# Editing a nanobody against a Parabacteroides glycine zipper protein

The target is a glycine zipper family protein from Parabacteroides, or possibly one domain of it. Its site spans helices and loops, mixing hydrophobic and charged side chains.

Target sequence: MKKSYYLLTSLLITAILFSCQSIFDQESKVSNNPQDYIGQLHNEGMDYILNEIIKLPKTKSGTKFFDIQYIKKTTISFMKKKELLNKQITKSAYNDTFPDSLNFSDVPISNLQKDYLIRLIDILTVPKEADIKTVTNNIIELENEILQNNNLGENECFPILCGCSVARYSAIYWNENLEKWRVNILGINKSQQKTITTKSGDPEEGFWDGVWDIAKEDAIGAALGALGGAGIGGIGAGPGAIGGGCIASGTEAAHKIF

Starting nanobody: QVQLQESGGGLVQAGGSLRLSCAASGRTSSVAVMGWFRQAPGKEREFVATIKWKDGSTYYTDSVKGRFTISRDNAKNTVYLQMNSLKPDDTAVYYCAALLYGGSVYFSDNLAFYWGQGTQVTVSS

The predicted pose of the binder on its target:
Amino acid sequence: MKKSYYLLTSLLITAILFSCQSIFDQESKVSNNPQDYIGQLHNEGMDYILNEIIKLPKTKSGTKFFDIQYIKKTTISFMKKKELLNKQITKSAYNDTFPDSLNFSDVPISNLQKDYLIRLIDILTVPKEADIKTVTNNIIELENEILQNNNLGENECFPILCGCSVARYSAIYWNENLEKWRVNILGINKSQQKTITTKSGDPEEGFWDGVWDIAKEDAIGAALGALGGAGIGGIGAGPGAIGGGCIASGTEAAHKIF
Amino acid sequence: QVQLQESGGGLVQAGGSLRLSCAASGRTSSVAVMGWFRQAPGKEREFVATIKWKDGSTYYTDSVKGRFTISRDNAKNTVYLQMNSLKPDDTAVYYCAALLYGGSVYFSDNLAFYWGQGTQVTVSS
């Protein structure tokens, strides 16, 4: 008789401990992406660009006015400050890497690279309420698949791994900082923030959509920037990724805010 | 996957008009930009016009500015190209394209991730 009580209590205690361990032991995946530093520099670049925007004079309406040329110029300034650009690179080499419209004409992108970038965009095409940890873990799984693909050379992997790194860091950055950008660009205070609505009438809804859309632009901008920067006379694949990502980010963030 | 279906091509005299349509189906929520490319005989495929899916902002190649108008109907997942004042140089196969990247709306055909089958436009003198 007493043996059955101990067995039942042992099974119950084991089930309770397993359930508690599952709840408390939920982990973020660790990235093995060797280009992880590109995403870190992307977020540093976005902070730099915001600090420069804050210095701009206000218009009569109290907003900051700037265009894509300002975002490009400010991105180049960040990259010079971080010593990411060779001072011997000419002004025309910068223009070849960062065209006025972010159009990376004649970028040598392969179908296999496109396939991975499509999958990255699909991971980021989520409902506004999606959990960032779930999305970033899915990107890490994609990174691991890219790293294990024997049909990809190291140079072929580099741009899509830059895109993945920027996607992860950008999503976190914009989730935390998009409202800070809105407030500083629109010239509003905390009381005015509560009266701002989107066209749909729900400011939280528009805010979350903006995060995922910006992360998608940043990821592809970084990948295409790496491809453009790797060309003959270019600024290098790494600097290209940082520049392409930051320009895409500042441009898309401005579109979401205005 | 996204599927693109063009319509509206044909034969028209110089100075005439045509309207092309491109209906998108499938996973259209991943599309950031839609647009048109064209390929004349013996030439590379070239950019014509794009429209951002969400905000409707538009871009055109210089040779069509003021003559062509791109527009969208999000309810039908359809993009239109209104082509006015057509010239013989506008003769080409016109391709609908979809992009997953909206930071640049002026782009080479390498950046298009999805393509339609093409529709022939012929402008006679």

All structures and binding changes here are computed predictions, not measurements. Numbering is sequential along each chain and follows no antibody scheme. Every edit is made to the binder, starting from the best design so far, called the reference.

## Design 1: Y101D and S104W

Problem: In CDR3, Tyr101 lies against target Glu217, Ile220, Gly221, Leu224 and Ala248, while Ser104 grazes target Ser101. If built, would the Y101D/S104W design outbind the reference?

Solution: Probably not; it is predicted to fall far short, with no reliable placement on the target. Aspartate likely sacrifices the ring's packing and repels target Glu217, though the bulky tryptophan may share the blame.

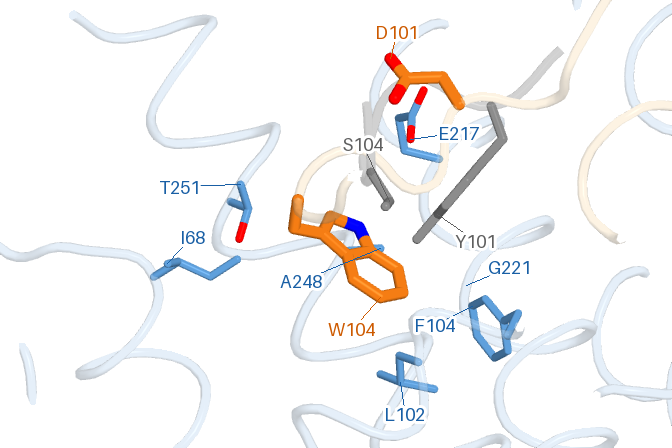
Y101D and S104W near target Phe104, Glu217 and Ala248, with old side chains gray, new ones orange and target residues blue. These views use one predicted model apiece and draw its polar contacts as dashes; the description keeps to bonds found in a majority of the models.

## Design 2: Y101K

Problem: Binder Tyr101, which touches acidic Glu217 and hydrophobic Ile220 and Leu224 on the target, now changes alone. Estimate whether Y101K improves, impairs or maintains binding.

Solution: It likely impairs binding severely, so tyrosine stays. No dependable complex emerges. Although lysine could complement the glutamate, this position seems to need the ring's broad surface more than a charge.

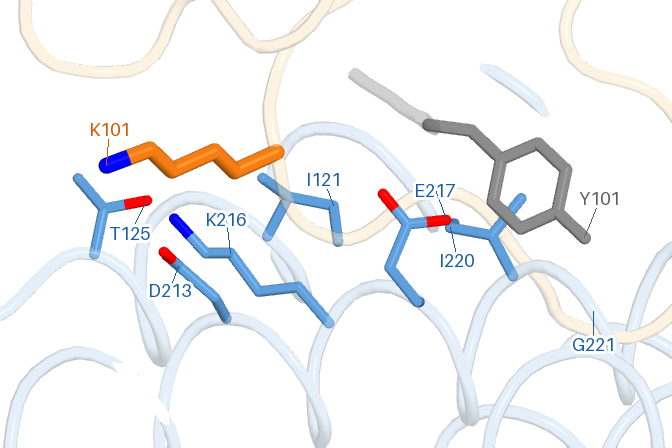
Y101K overlaid on the reference pose, near target Asp213, Glu217 and Ile220.

## Design 3: S29R and G102S

Problem: Ser29 in CDR1 brushes target Thr125 and Lys216, and the backbone of Gly102 in CDR3 hydrogen-bonds to target Glu217. Which way does binding move with S29R and G102S?

Solution: Upward, by prediction, and this becomes the reference. Binder Ser102 keeps the backbone bond and adds a side-chain hydrogen bond to target Glu217, while binder Arg29 remains peripheral. Target Ser105 also gains a backbone bond with binder Ser108 and packing from binder Leu111. The new hydroxyl is a plausible cause, but neither edit is tested alone.

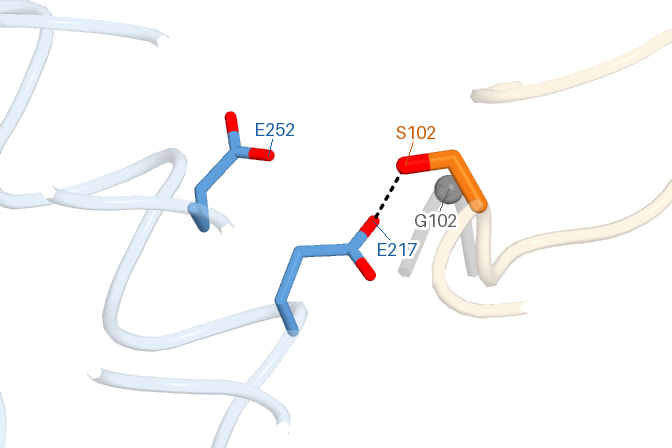
G102S beside target Glu217 and Glu252.

## Design 4: S30V and L111F

Problem: Ser30 in CDR1 skims target Ile121, Asp122 and Thr125, while Leu111 in CDR3 rests on target Ser105 and Leu224. Is it true that S30V and L111F would leave binding unaffected?

Solution: No, predicted binding drops sharply, and the reference stands. The valine meets target Thr125 and the phenylalanine retains target Leu224, but the nanobody shifts. Its Arg27 loses packing against target Asp122, and its Ser108 loses the backbone bond to target Ser105. Either larger side chain might force this movement.

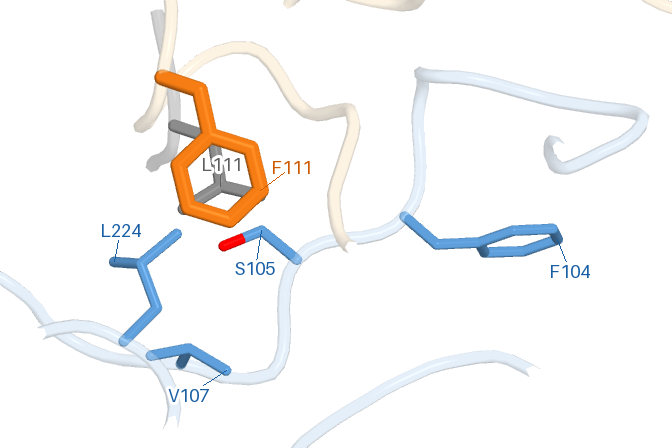
L111F among target Phe104, Ser105, Val107 and Leu224.

## Design 5: S108D and F113L

Problem: In CDR3, Ser108 hydrogen-bonds to the backbone of target Ser105, and Phe113 sits against target Lys114, Leu117 and Ile118. Would a design with S108D and F113L beat the reference?

Solution: Probably not; modelled binding is far weaker, and both edits are dropped. The binding position becomes uncertain. Leucine may underfill the ring's space, or aspartate may fail to replace serine as a hydrogen-bond donor.

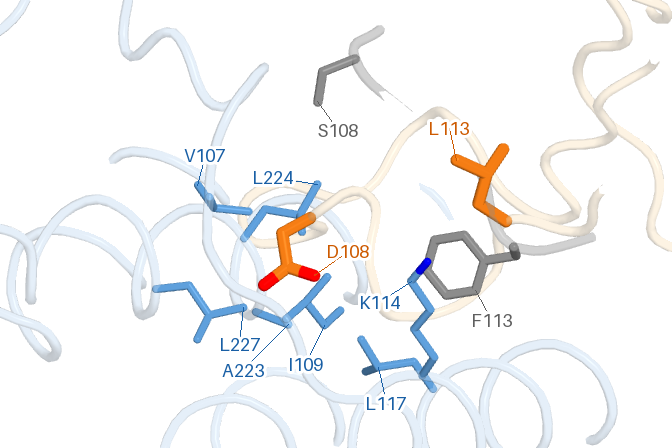
F113L and S108D superimposed on the reference pose, near target Val107, Lys114 and Leu117.

## Design 6: S30Q and L100V

Problem: Binder Ser30 lightly touches target Ile121, Asp122 and Thr125, while Leu100 in CDR3 nestles against target Ile118 and Ile121. Estimate whether S30Q with L100V improves, impairs or maintains binding.

Solution: The pair likely impairs it greatly, leaving the reference unchanged. Without a trustworthy pose, the cause stays open: valine may be too short to reach the isoleucines, or glutamine may crowd the interface edge.

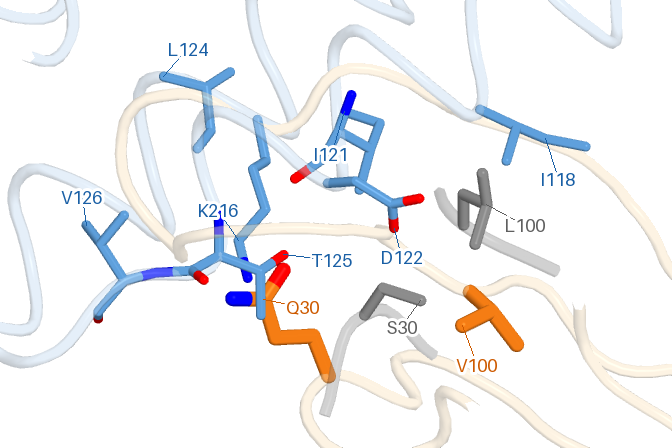
L100V and S30Q laid over the reference pose, with target Ile118, Ile121 and Thr125.

## Design 7: R27I and L111I

Problem: Arg27 in CDR1 lies against target Asp122 and forms a salt bridge with it. Binder Leu111 contacts target Ser105 and Leu224. In which direction do R27I and L111I move binding?

Solution: Steeply downward in the prediction, so neither is kept. No clear docking arrangement results. Isoleucine cannot form the salt bridge, and its branching near the backbone may also fit poorly at position 111.

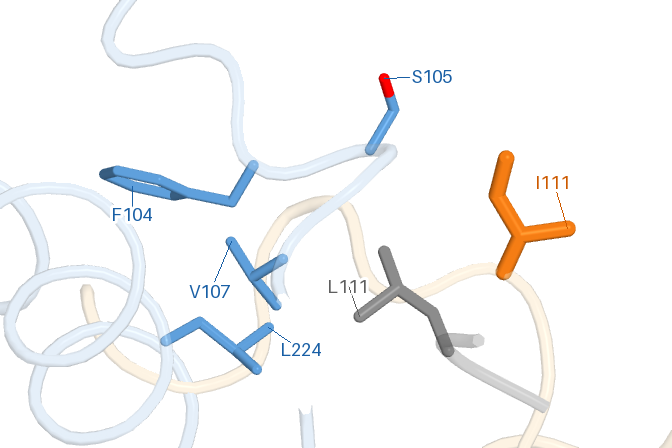
L111I placed on the reference pose, beside target Phe104, Ser105 and Leu224.

## Design 8: R27N and L100W

Problem: Binder Arg27 pairs with target Asp122, and binder Leu100 covers target Ile118 and Ile121. Is it true that binding would be unaffected by R27N and L100W?

Solution: No, it is expected to fall heavily, and the reference holds. The new contacts cannot be assigned reliably. Asparagine lacks arginine's charge and reach, and tryptophan may be too large for leucine's place; either could explain the loss.

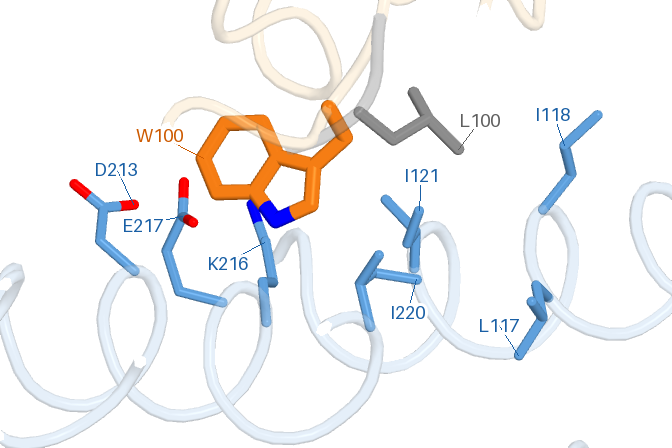
L100W near target Leu117, Ile118, Ile121 and Ile220.

## Design 9: G103F

Problem: Gly103 in CDR3 hydrogen-bonds through its backbone to target Glu217. Assuming the G103F design were built, would it bind better than the reference?

Solution: Most likely, yes; the prediction makes it the new reference. Binder Phe103 preserves the bond and packs against target Phe104, Glu217, Ile220, Gly221, Ala248 and Thr251. This lone edit earns the credit, probably because the ring fills a largely hydrophobic space that glycine leaves open.

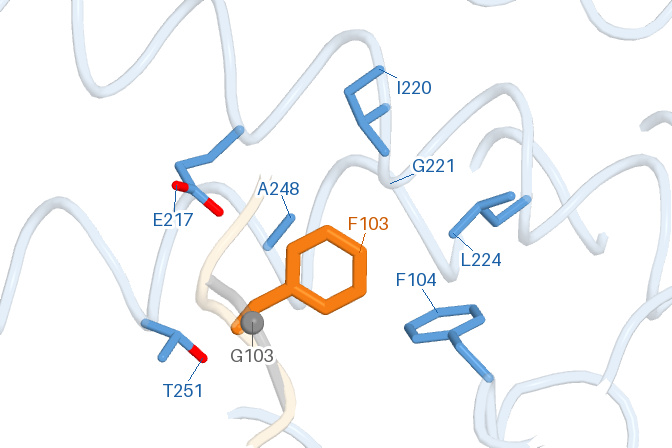
G103F among target Phe104, Ile220, Gly221 and Ala248.

## Design 10: S30M and Y114V

Problem: Binder Ser30 makes glancing contact with target Ile121, Asp122 and Thr125, and Tyr114 in CDR3 leans on target Ile118. Do S30M and Y114V improve, impair or maintain binding?

Solution: They are predicted to impair it badly and are discarded. No convincing pose is found. Valine may leave target Ile118 less covered, or methionine may need more room than position 30 offers.

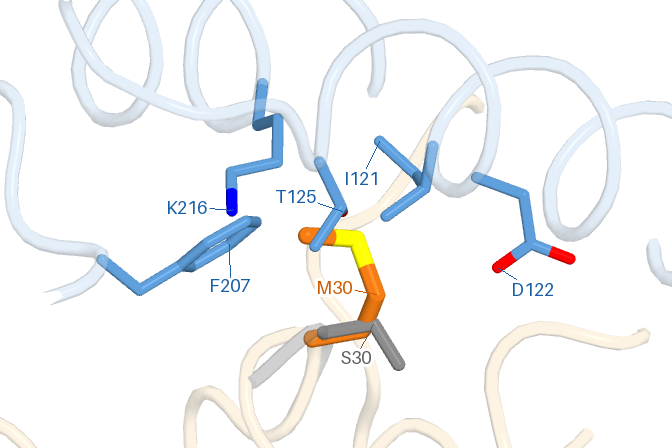
S30M overlaid on the reference pose, near target Ile121, Asp122 and Thr125.

## Design 11: K54R and L99I

Problem: Lys54 in CDR2 forms a salt bridge with target Glu252, touches target His255 and lies near the like charge of target Lys256. Leu99 in CDR3 has no lasting target contact. Which way does binding go with K54R and L99I?

Solution: Computed binding rises, and both edits enter the reference. Binder Arg54 keeps the salt bridge and packing and adds a hydrogen bond to target His255. Its broad guanidinium group may serve both partners at once. Binder Ile99 still makes no steady contact, though it could help by shaping the loop.

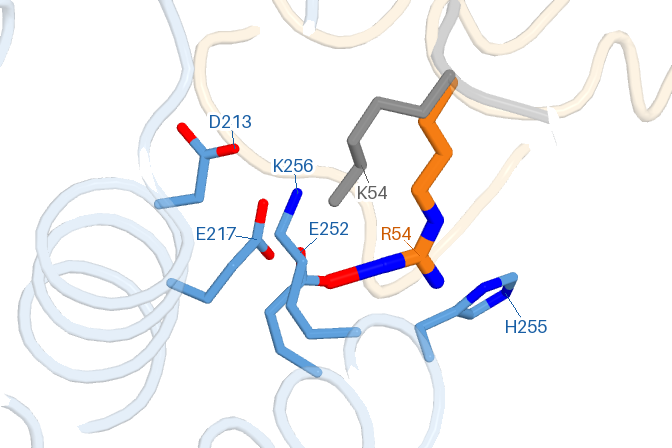
K54R beside target Glu252, His255 and Lys256.

## Design 12: R54D and S108G

Problem: Binder Arg54 engages target Glu252 and His255, while binder Ser108 now only grazes target Ser105 and Asp106. Is it true that R54D and S108G would leave binding as it is?

Solution: No, predicted binding drops, so the reference remains. Binder Asp54 keeps the contacts with target His255 and gains a salt bridge to target Lys256, but sits near negatively charged target Glu252. That repulsion may outweigh the gain. Binder Gly108 has no stable contact and may also loosen the loop.

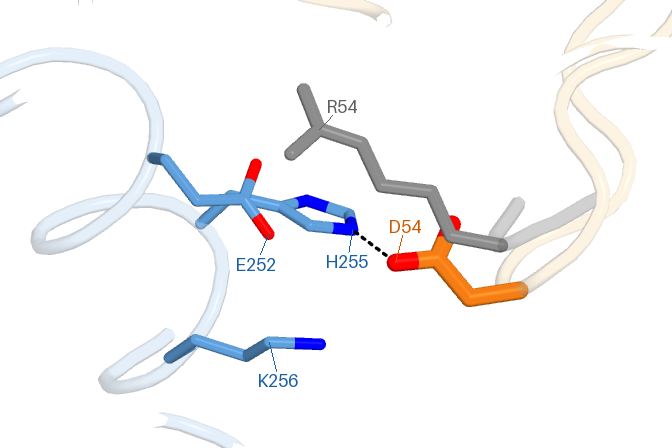
R54D with target Glu252, His255 and Lys256.

## Design 13: R29S and F103G

Problem: Binder Arg29 brushes target Thr125, Phe207 and Lys216. Binder Phe103 bonds through its backbone to target Glu217 and packs among target Leu102, Phe104, Ile220, Gly221, Leu224 and Ala248. Would restoring both starting residues beat the reference?

Solution: Probably not; expected binding is much weaker, and neither reversal is kept. Binder Ser29 gains a backbone bond to target Lys216, but binder Gly103 scarcely reaches target Ile68 and Glu217. The nanobody shifts, and its Arg54 loses target His255. Given Design 9, the missing ring is the likelier cause.

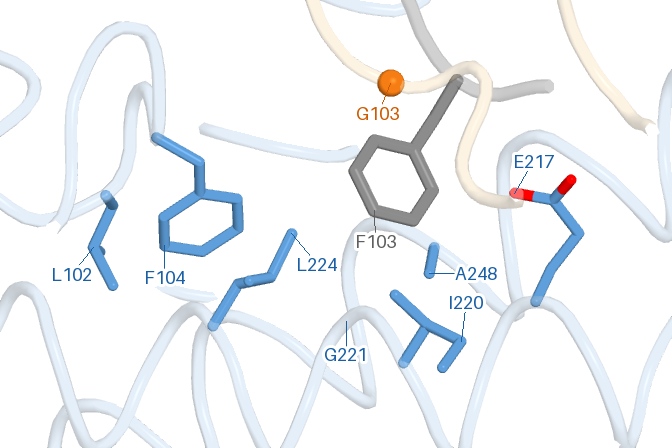
F103G among target Leu102, Phe104, Ile220 and Leu224.

## Design 14: A112D

Problem: The backbone of Ala112 in CDR3 hydrogen-bonds to target Lys114. Estimate whether A112D improves, impairs or maintains binding.

Solution: A large impairment is predicted, so alanine stays. Despite the nearby positive charge, no well-defined complex forms, and the contacts do not explain why. Aspartate may crowd the backbone bond or be costly to bury.

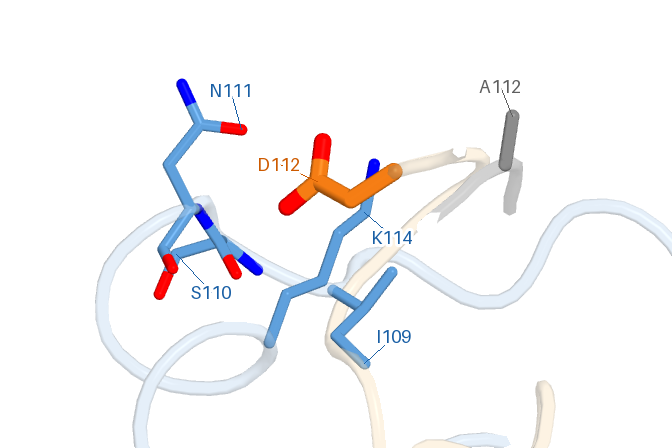
A112D superimposed on the reference pose, near target Ile109, Asn111 and Lys114.

## The final design and what the target wants

The best overall is Design 11, carrying S29R, K54R, L99I, G102S and G103F. It is predicted to bind far better than the starting nanobody.

Final sequence: QVQLQESGGGLVQAGGSLRLSCAASGRTRSVAVMGWFRQAPGKEREFVATIKWRDGSTYYTDSVKGRFTISRDNAKNTVYLQMNSLKPDDTAVYYCAAILYSFSVYFSDNLAFYWGQGTQVTVSS

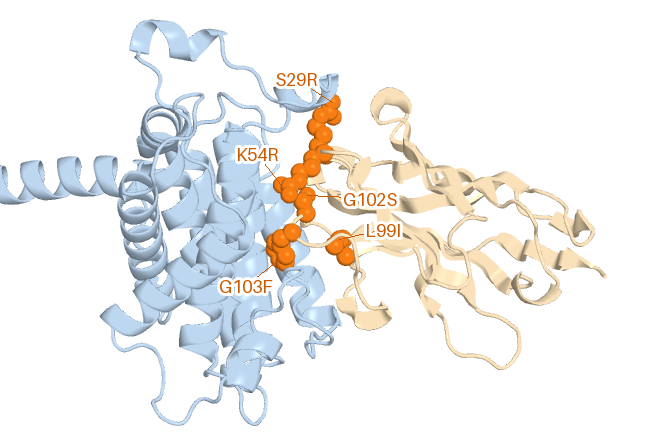
The final complex, with the target pale blue, the binder pale orange and side chains that differ from the start as orange spheres.

The predictions favor an interface carried by CDR3. Single edits support aromatic rings at binder positions 101 and 103, against the target surface around Ile220 and Leu224. They also favor small, neutral alanine over aspartate at binder position 112.

Paired edits give less certain support for keeping binder Leu100, Phe113 and Tyr114 as hydrophobic cover around target Ile118, and binder Leu111 unchanged. Acidic target residues appear to prefer complementary partners: Asp122 with binder Arg27, Glu217 with the hydroxyl of binder Ser102, and Glu252 with binder Arg54.

The predictions disfavor charge at binder position 101, loss of the ring at 103, and adding a charge simply because an opposite one lies nearby. Larger residues at position 30 and aspartate at 54 or 108 also fare poorly, though always alongside another edit.